# Mutating a minibinder against a tautomerase-like protein

The target is a 4-oxalocrotonate tautomerase-like domain-containing protein from Streptosporangiales.

Target sequence: MPFVEVFAPHGALRADQRARLSEELVAEVMQVEGAPDTAAARSISWLVFQDVDAWSVGGRAVTADEPVRYLVRVSVPAGSLDDDQRAEMVRRVTAVLAKVDDDPDRLYAEPAAWVHIVEIQDGGWGAMGRVVRLPDIVNFVFEQPA

Starting binder sequence: MEELSEEERERRRRQAIAALNYLKRLAVYFMRRHGKEAAEEFVSLVVDLIASGTPPDEAIRIALEFYEDYEEKLEKKQQ

Here is the predicted structure of the unmutated complex.
């Protein structure tokens, strides 16, 4: 049940790059989280793009001719990941960004792509007008289509 | 006995691993909400179902149905 946000400057990503990020980031995040390979699990694995009009580094406005910076935020229910899974998440998310970036070595040489892992506390996630907890998620992701 | 393709065996293996990963997470979740004995009873039910031939994902779902009834009983005892 991950929620993935890709922050980048407005216009920095082409349609083909967005399509690739949508497919591969969700797939990698689901694998790291240990989600089952079901249509139900995929249906609650969301990705959105957050196009940012203004980006500042060290108090200075970033110009359009500077290399692209990214923030990828992965929000998951608390208890979804251990320390090894968090390290794997960072590694795999960075690798997918490197597949779409025009200068991928930069993402490893400089702090140009950040990965935030946000844990949503038990009781802090709502859906269908209800608080959704781990048993609800497990029942949903293993549910067979009718 | 059915012969499975290598792809179908791998798919079933991945589904079982996902289910067992969730069992670990549910045990911790159950322990935090209801204590060690409740978590052990939940895990024992899942294990007994698996040992009886129930697929791991189905075993967890069955045990969760009993967990809902069990949780209600535990809340009444604590009142």
């Amino acid at each position: 049940m991950p929620f993935v946000e890709v922050f980048a400057p407005h216009g920095a990503l082409r349609a083909d790059q967005r399509a690739r990020l949508s497919e591969e980031l969700v797939a990698e995040v689901m694998q790291v989280e240990g989600a089952p390979d079901t249509a139900a699990a995929r249906s609650i694995s969301w990705l959105v793009f957050q196009d940012v009009d203004a980006w500042s580094v060290g108090g200075r406005a970033v110009t359009a001719d500077e290399p692209v910076r990214y923030l990828v935020r992965v929000s998951v229910p608390a208890g979804s990941l251990d320390d090894d899974q968090r390290a794997e998440m960072v590694r795999r998310v960075t690798a997918v960004l490197a597949k779409v970036d025009d200068d991928p070595d930069r993402l490893y040489a400089e702090p140009a792509a950040w990965v935030h892992i946000v844990e949503i506390q038990d009781g802090g996630w709502g859906a269908m007008g209800r608080v959704v907890r781990l048993p609800d998620i497990v029942n949903f992701v293993f549910e067979q289509p009718a | 006995m059915e012969e499975l393709s290598e792809e179908e065996r791998e798919r079933r293996r991945r589904q079982a691993i996902a289910a067992l990963n969730y069992l670990k997470r549910l045990a911790v979740y159950f322990m935090r909400r209801h204590g060690k004995e409740a978590a052990e009873e939940f895990v024992s039910l899942v294990v007994d179902l698996i040992a009886s031939g129930t697929p791991p994902d189905e075993a967890i779902r069955i045990a969760l149905e009993f967990y809902e009834d069990y949780e209600e009983k535990l809340e009444k005892k604590q009142q």

All structures and outcomes here come from computation, not from laboratory measurement.

1. Q: What happens on mutating binder Leu64 to Val? A: Predicted binding is about the same, so the starting design remains the current lead. From helix 3, leucine rests against the target's Pro135, Val138 and Asn139. The shorter valine gives up Asn139 but keeps the others, while binder Ile60 picks up target Val138 and Phe142. Neighbouring hydrophobic residues seem able to share the work here.

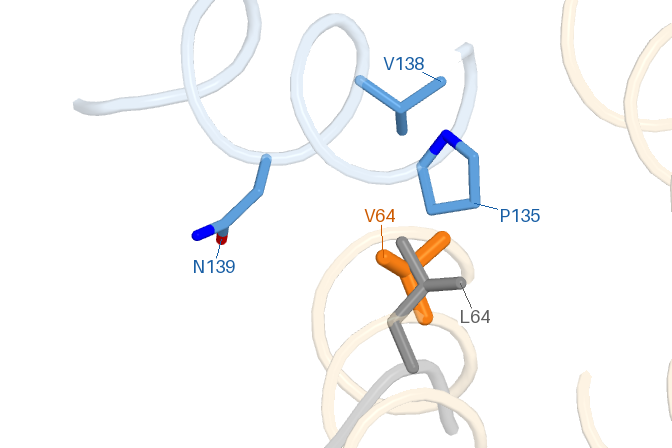
Leu64 to Val near target Pro135, Val138 and Asn139, with the old side chain in gray, the new one in orange and target residues in blue. Dashes in these pictures mark polar contacts in a single prediction; some don't hold up in repeat predictions, and the text doesn't count them.

2. Q: How does the binder fare with Ala19 to Leu and Arg25 to Tyr, both in helix 1? A: This variant is expected to be a far weaker binder and is dropped. In the current lead, Ala19 lies against target Phe142, while Arg25 hydrogen bonds to target Ser80 and the backbone of Gly79. The variant cannot be placed reliably on the target, so crowding at position 19 and lost hydrogen bonds at position 25 are only possible explanations.

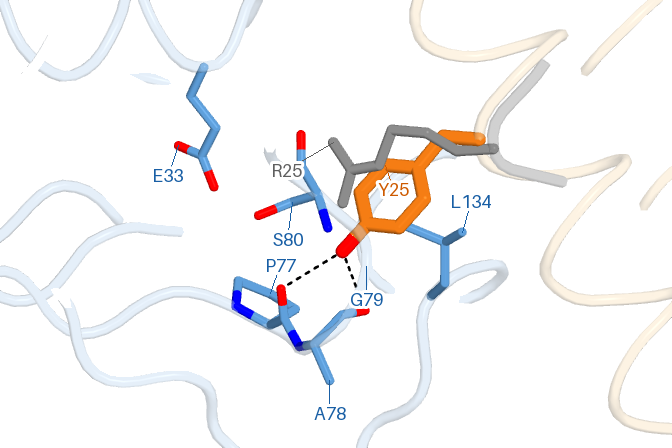
Arg25 to Tyr, with target Gly79, Ser80 and Leu134 among the residues around it.

3. Q: What about Asp57 to Leu with Arg61 to Lys, in the binder's helix 3? A: The pair is predicted to diminish binding, and the current lead stays. Both original side chains lean on target Phe142. Leucine might look like a natural partner for that aromatic ring, and lysine preserves the positive charge, but the modelled complex is too uncertain to show what either does.

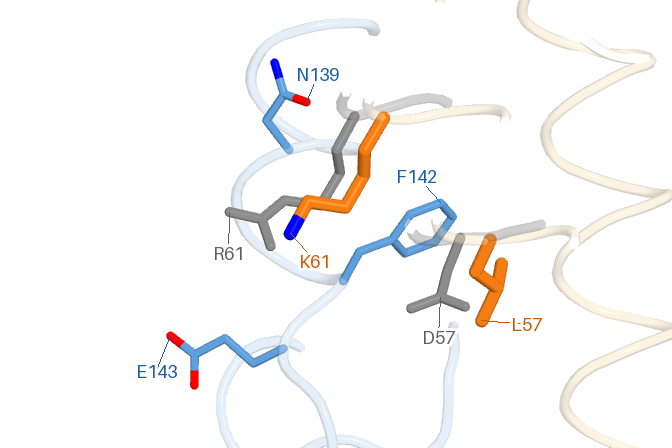
Asp57 to Leu and Arg61 to Lys beside target Asn139, Phe142 and Glu143.

4. Q: What does Glu68 to Phe do, further along the same helix? A: It is predicted to boost binding, and this variant becomes the current lead. Glutamate has no lasting contact with the target, whereas phenylalanine lies across its Pro135, Asp136 and Asn139. The ring probably helps by covering more of this target helix, and removing a negative charge near Asp136 may also help. Elsewhere, binder Phe30 reaches target Pro135 and binder Arg61 gains hydrogen bonds to target Asn139, although binder Arg33 loses its salt bridge to target Asp122.

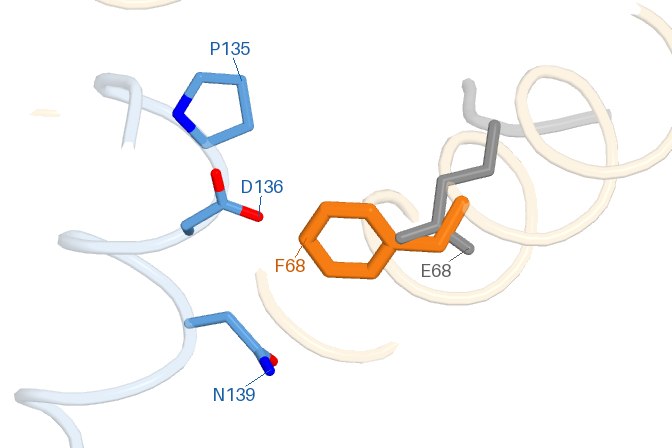
Glu68 to Phe next to target Pro135, Asp136 and Asn139.

5. Q: What follows from Ala18 to Gln together with Arg61 to Tyr? A: Predicted binding falls sharply, so neither mutation is kept. In the current lead, the small binder Ala18 fits against target Pro36 and Phe142, and binder Arg61 hydrogen bonds to target Asn139. Glutamine may be too bulky and tyrosine may not reproduce those bonds, but the variant yields no trustworthy arrangement in which to check either idea.

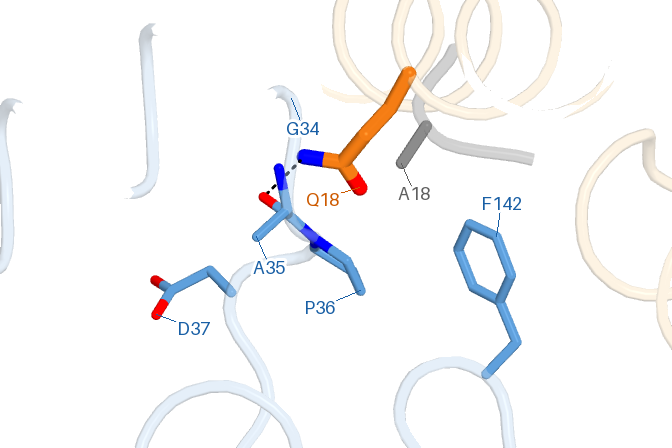
Ala18 to Gln with the target's Gly34 to Asp37 stretch and Phe142.

6. Q: How does Gln15 to Ala, in the binder's helix 1, affect things? A: Binding is expected to be essentially unchanged, and the current lead stands. Glutamine only grazes target Thr38 and Phe142, and alanine still brushes Phe142. The long polar side chain apparently contributes little, so trimming it costs little.

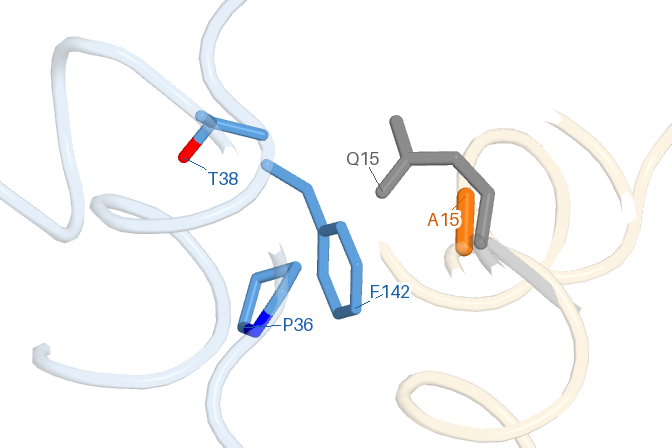
Gln15 to Ala near target Pro36, Thr38 and Phe142.

7. Q: And Ser52 to Ala, in the binder's helix 2? A: The prediction hardly moves, and the mutation is not carried forward. Neither serine nor alanine makes a persistent contact with the target, so the hydroxyl group that is removed probably has no role at the interface.

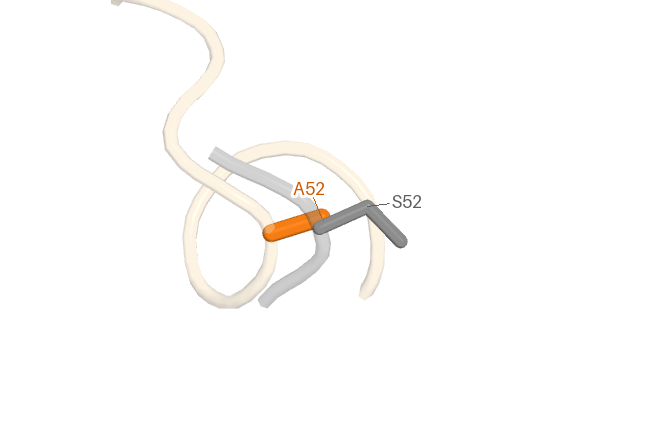
Ser52 to Ala, with no target residue close enough to be drawn.

8. Q: What comes of pairing Arg33 to Gln with Glu65 to Asn? A: The variant is expected to bind about as well as the current lead, which stays. Binder Arg33, in helix 1, touches target Arg133, bringing like charges together. Glutamine removes both the contact and the repulsion, which may cancel out, and only skims target Asp122. In helix 3, binder Glu65 has no regular partner, and asparagine makes just a glancing contact with target Asn139.

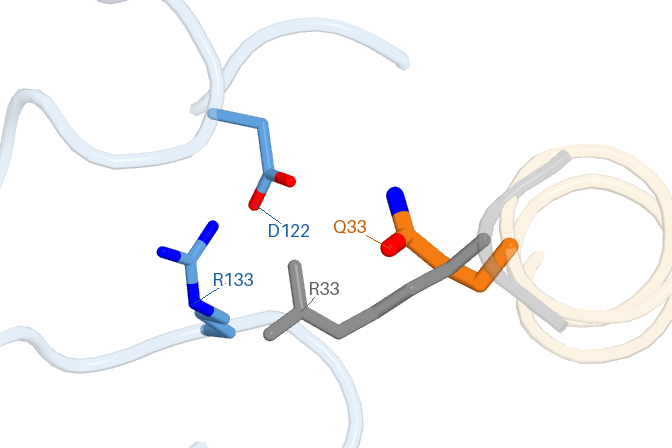
Arg33 to Gln beside target Asp122 and Arg133.

9. Q: What is the effect of Ala18 to Ile plus Tyr67 to His? A: A weaker binder is predicted, and the variant is set aside. Isoleucine keeps alanine's contacts with target Pro36 and Phe142 and adds Ala35, but histidine loses tyrosine's hold on target Pro135. Binder Ala19 also leaves target Phe142, and target Asn139 loses its contact with binder Phe68 and its backbone hydrogen bond with binder Arg61. These losses seem to outweigh the gains, which include a restored salt bridge from binder Arg33 to target Asp122.

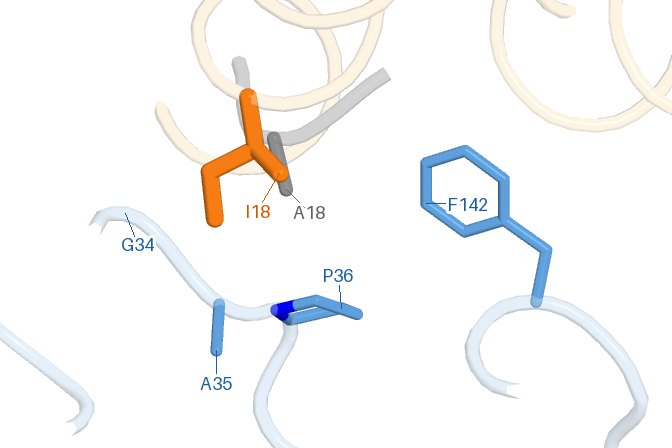
Ala18 to Ile among target Gly34, Ala35, Pro36 and Phe142.

10. Q: How do Tyr22 to Ile and Arg61 to Lys work out together? A: They are predicted to diminish binding and are not kept. From helix 1, binder Tyr22 spans target Pro36, Leu134, Val138, Val141 and Phe142, and the smaller isoleucine misses Leu134 and Val141. Lysine still hydrogen bonds to target Asn139, but loses the bond to its backbone and the packing against Phe142 and Gln144. New salt bridges, from binder Lys24 and Arg25 to target Asp82 and Glu33 respectively, apparently do not make up for the thinner coverage.

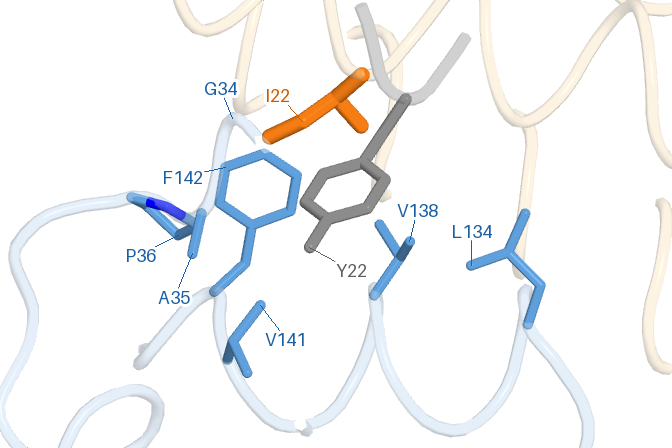
Tyr22 to Ile facing target Pro36, Leu134, Val138, Val141 and Phe142.

11. Q: What happens with Arg25 to His and Leu64 to Ile? A: This is expected to be a weaker binder, so the current lead is unchanged. Histidine stays engaged, hydrogen bonding to target Gln85 and the backbone of Gly79 and Ser80, but lacks arginine's contact with target Leu134. Isoleucine loses target Pro135. Binder Leu26 also parts from target Leu134, and binder Tyr22 from target Pro36 and Val141. The new polar contacts may be a poor trade for this hydrophobic packing.

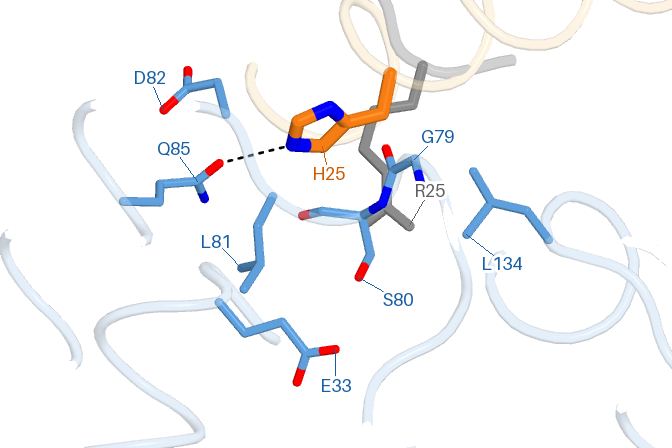
Arg25 to His with target Gly79, Ser80, Leu81, Gln85 and Leu134.

12. Q: What does Arg61 to Trp do on its own? A: It is predicted to diminish binding, and arginine stays. Binder Arg61 hydrogen bonds to target Asn139, including its backbone, and lies along Phe142 and Gln144. Tryptophan sits against target Gln144 and Pro145 instead, with binder Glu58 also meeting Pro145. As this mutation comes alone, it suggests that arginine's flexible stem and hydrogen-bonding tip suit the site better than a broad ring.

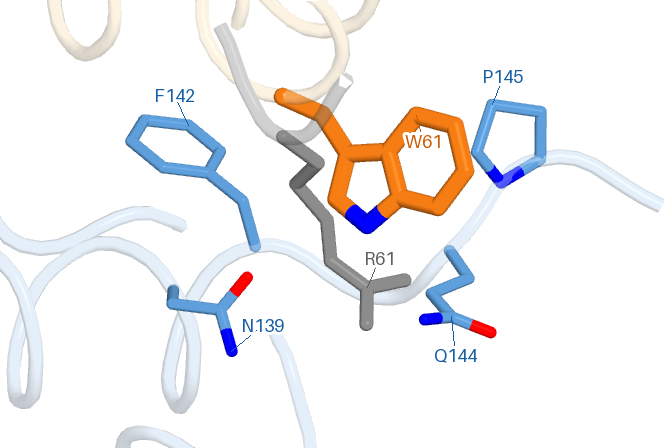
Arg61 to Trp near target Asn139, Phe142, Gln144 and Pro145.

13. Q: How does the binder respond to Tyr29 to Thr, in helix 1? A: It is expected to become a much weaker binder, and the mutation is discarded. Tyrosine covers target Arg133, Leu134 and Pro135, where a loop runs into a helix, while the short threonine reaches only Leu134. Binder Tyr22, Phe30 and Asp57 also lose target Val141, Pro135 and Phe142, respectively. Despite some new contacts, such as binder Ile60 with target Phe142, the ring seems important for seating the surrounding interface.

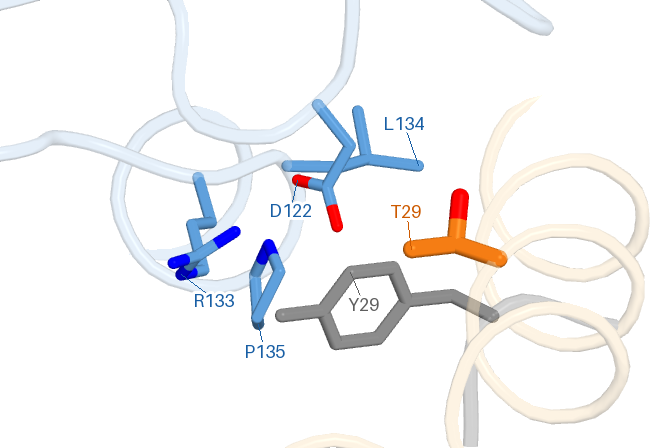
Tyr29 to Thr alongside target Asp122, Arg133, Leu134 and Pro135.

14. Q: What about Leu64 to Glu combined with Phe68 to Tyr? A: The combination is predicted to diminish binding greatly and is not adopted. In the current lead, both binder residues press on target Pro135 and Asn139, with Leu64 also on Val138 and Phe68 on Asp136. Burying a negative charge against proline and valine would plausibly be costly. However, no dependable binding geometry emerges, and the effect of tyrosine's hydroxyl cannot be separated out.

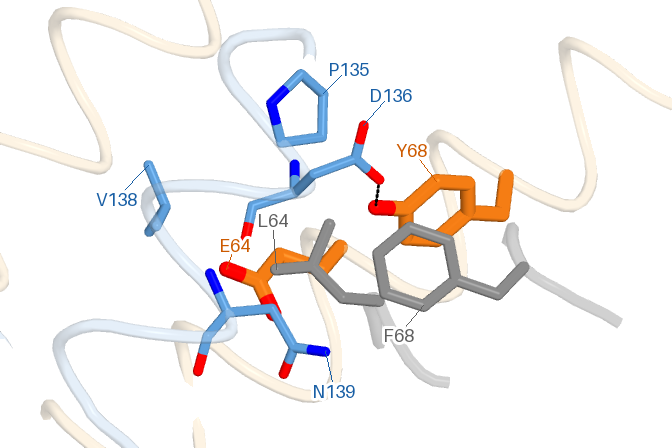
Leu64 to Glu and Phe68 to Tyr by target Pro135, Asp136, Val138 and Asn139.

15. Q: What results from Arg13 to Leu and Gln15 to Asn, early in helix 1? A: The variant is expected to be a stronger binder and becomes the current lead, with both mutations. Where glutamine hardly met the target, asparagine nestles against target Pro36 and Asp37 and hydrogen bonds to the Asp37 backbone. Binder Arg11 and Arg14 now also pack against Asp37, and Arg14 bonds to the backbone of target Ala35. A closer fit to this loop is the likely reason. Position 13 has no stable target contact before or after, but leucine could contribute indirectly.

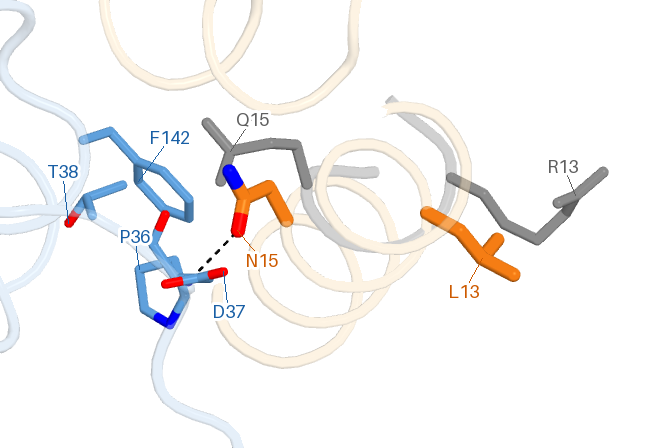
Gln15 to Asn and Arg13 to Leu, shown with target Pro36, Asp37, Thr38 and Phe142.

16. Q: How does a variant with Asn15 to Lys and Arg25 to Gly compare? A: Its predicted binding is far weaker, so the current lead holds. Lysine lets go of target Pro36 and Asp37, and the loop contacts just gained by binder Arg11 and Arg14 disappear too. Glycine loses arginine's hydrogen bonds to target Gly79 and Ser80, and may also destabilize the binder's helix. Loosening the hold on both loops probably outweighs a new salt bridge from binder Lys24 to target Asp82.

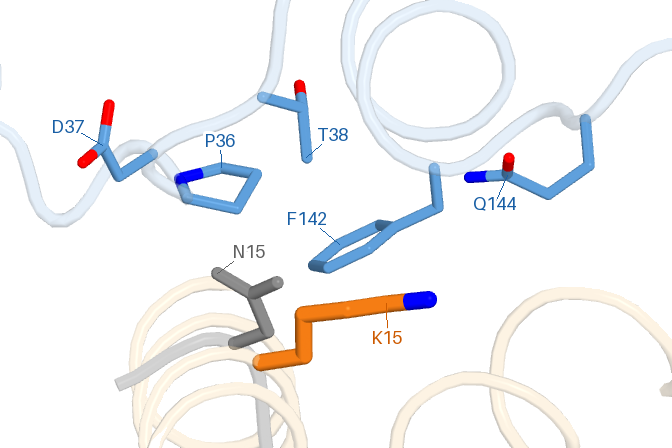
Asn15 to Lys with target Pro36, Asp37, Thr38, Phe142 and Gln144.

17. Q: What do Arg14 to Asn and Arg25 to Val bring? A: Together they are predicted to diminish binding, and neither is retained. Asparagine at position 14 no longer holds target Ala35 or Asp37, and binder Asn15 loses its backbone bond to Asp37. Valine keeps the contact with target Leu134, but its side chain cannot hydrogen bond to Gly79 or Ser80. Again the loss of loop contacts is a plausible cause, even though binder Tyr29 gains a hydrogen bond to target Asp122.

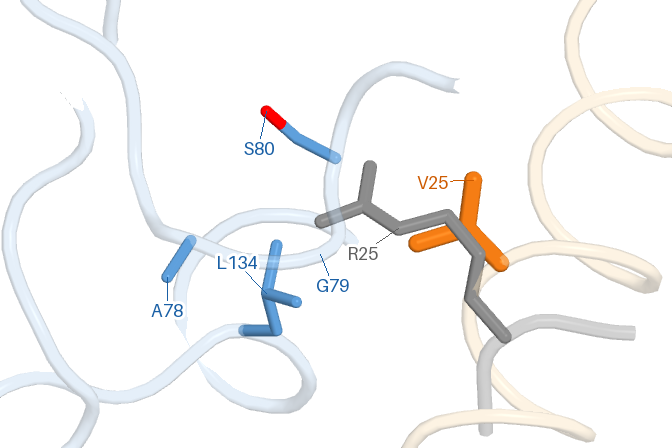
Arg25 to Val beside target Ala78, Gly79, Ser80 and Leu134.

18. Q: What is the outcome of Arg14 to His with Phe30 to Thr? A: The pair is predicted to boost binding, and both mutations join the current lead. Histidine preserves the hydrogen bond to the target's Ala35 backbone and the contact with Asp37, and adds packing against Pro36. Threonine gives up phenylalanine's contact with target Pro135, and binder Tyr22 loses target Val141. A compact ring may suit the proline-containing loop, but these mixed changes do not fully explain the gain or show which mutation provides it.

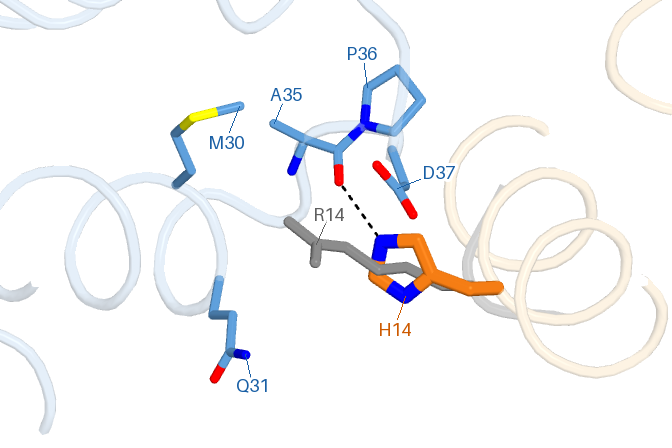
Arg14 to His near target Ala35, Pro36 and Asp37.

The best design overall is variant 18, which carries Arg13 to Leu, Arg14 to His, Gln15 to Asn, Phe30 to Thr and Glu68 to Phe. Its interface is modelled with confidence, and it is expected to be a far stronger binder than the starting design.

Final binder sequence: MEELSEEERERRLHNAIAALNYLKRLAVYTMRRHGKEAAEEFVSLVVDLIASGTPPDEAIRIALEFYFDYEEKLEKKQQ

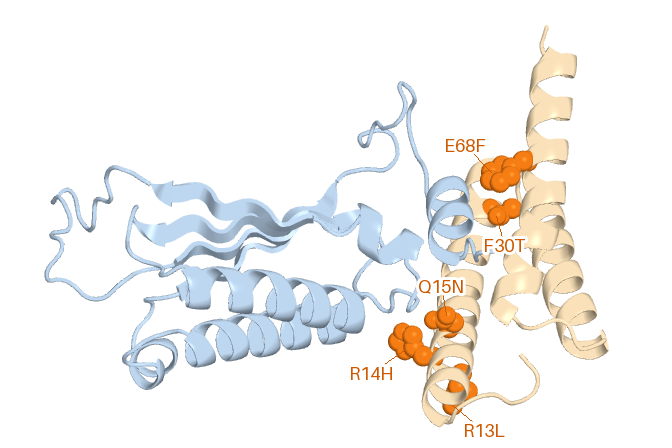
The whole final complex, with the target in pale blue, the binder in pale orange and the side chains that differ from the start as orange spheres.

For this target, the predictions favor a binder that covers the hydrophobic helix face formed by target Leu134, Pro135, Val138 and Phe142. On the binder, single mutations make the clearest case for aromatic rings at positions 29 and 68, and for arginine at 61 to hydrogen bond with target Asn139. Binder Tyr22, Leu26 and Tyr67 fill out this surface, along with an aliphatic residue at 64, where leucine and valine do about equally well.

Along the target's loops, the predictions favor side chains that hydrogen bond to the backbone while packing closely: binder His14 and Asn15 against target Ala35, Pro36 and Asp37, and binder Arg25 against target Gly79 and Ser80. They also lean toward keeping alanine at binder positions 18 and 19. These preferences come from paired mutations and are less certain.

The changes to avoid, by the same predictions, are swapping binder Tyr29 for a short side chain, replacing Arg61 and, more tentatively, replacing Arg25, enlarging Ala18 or Ala19, or putting a negative charge at position 64. Extra salt bridges are not predicted to rescue the variants that give up this packing and hydrogen bonding.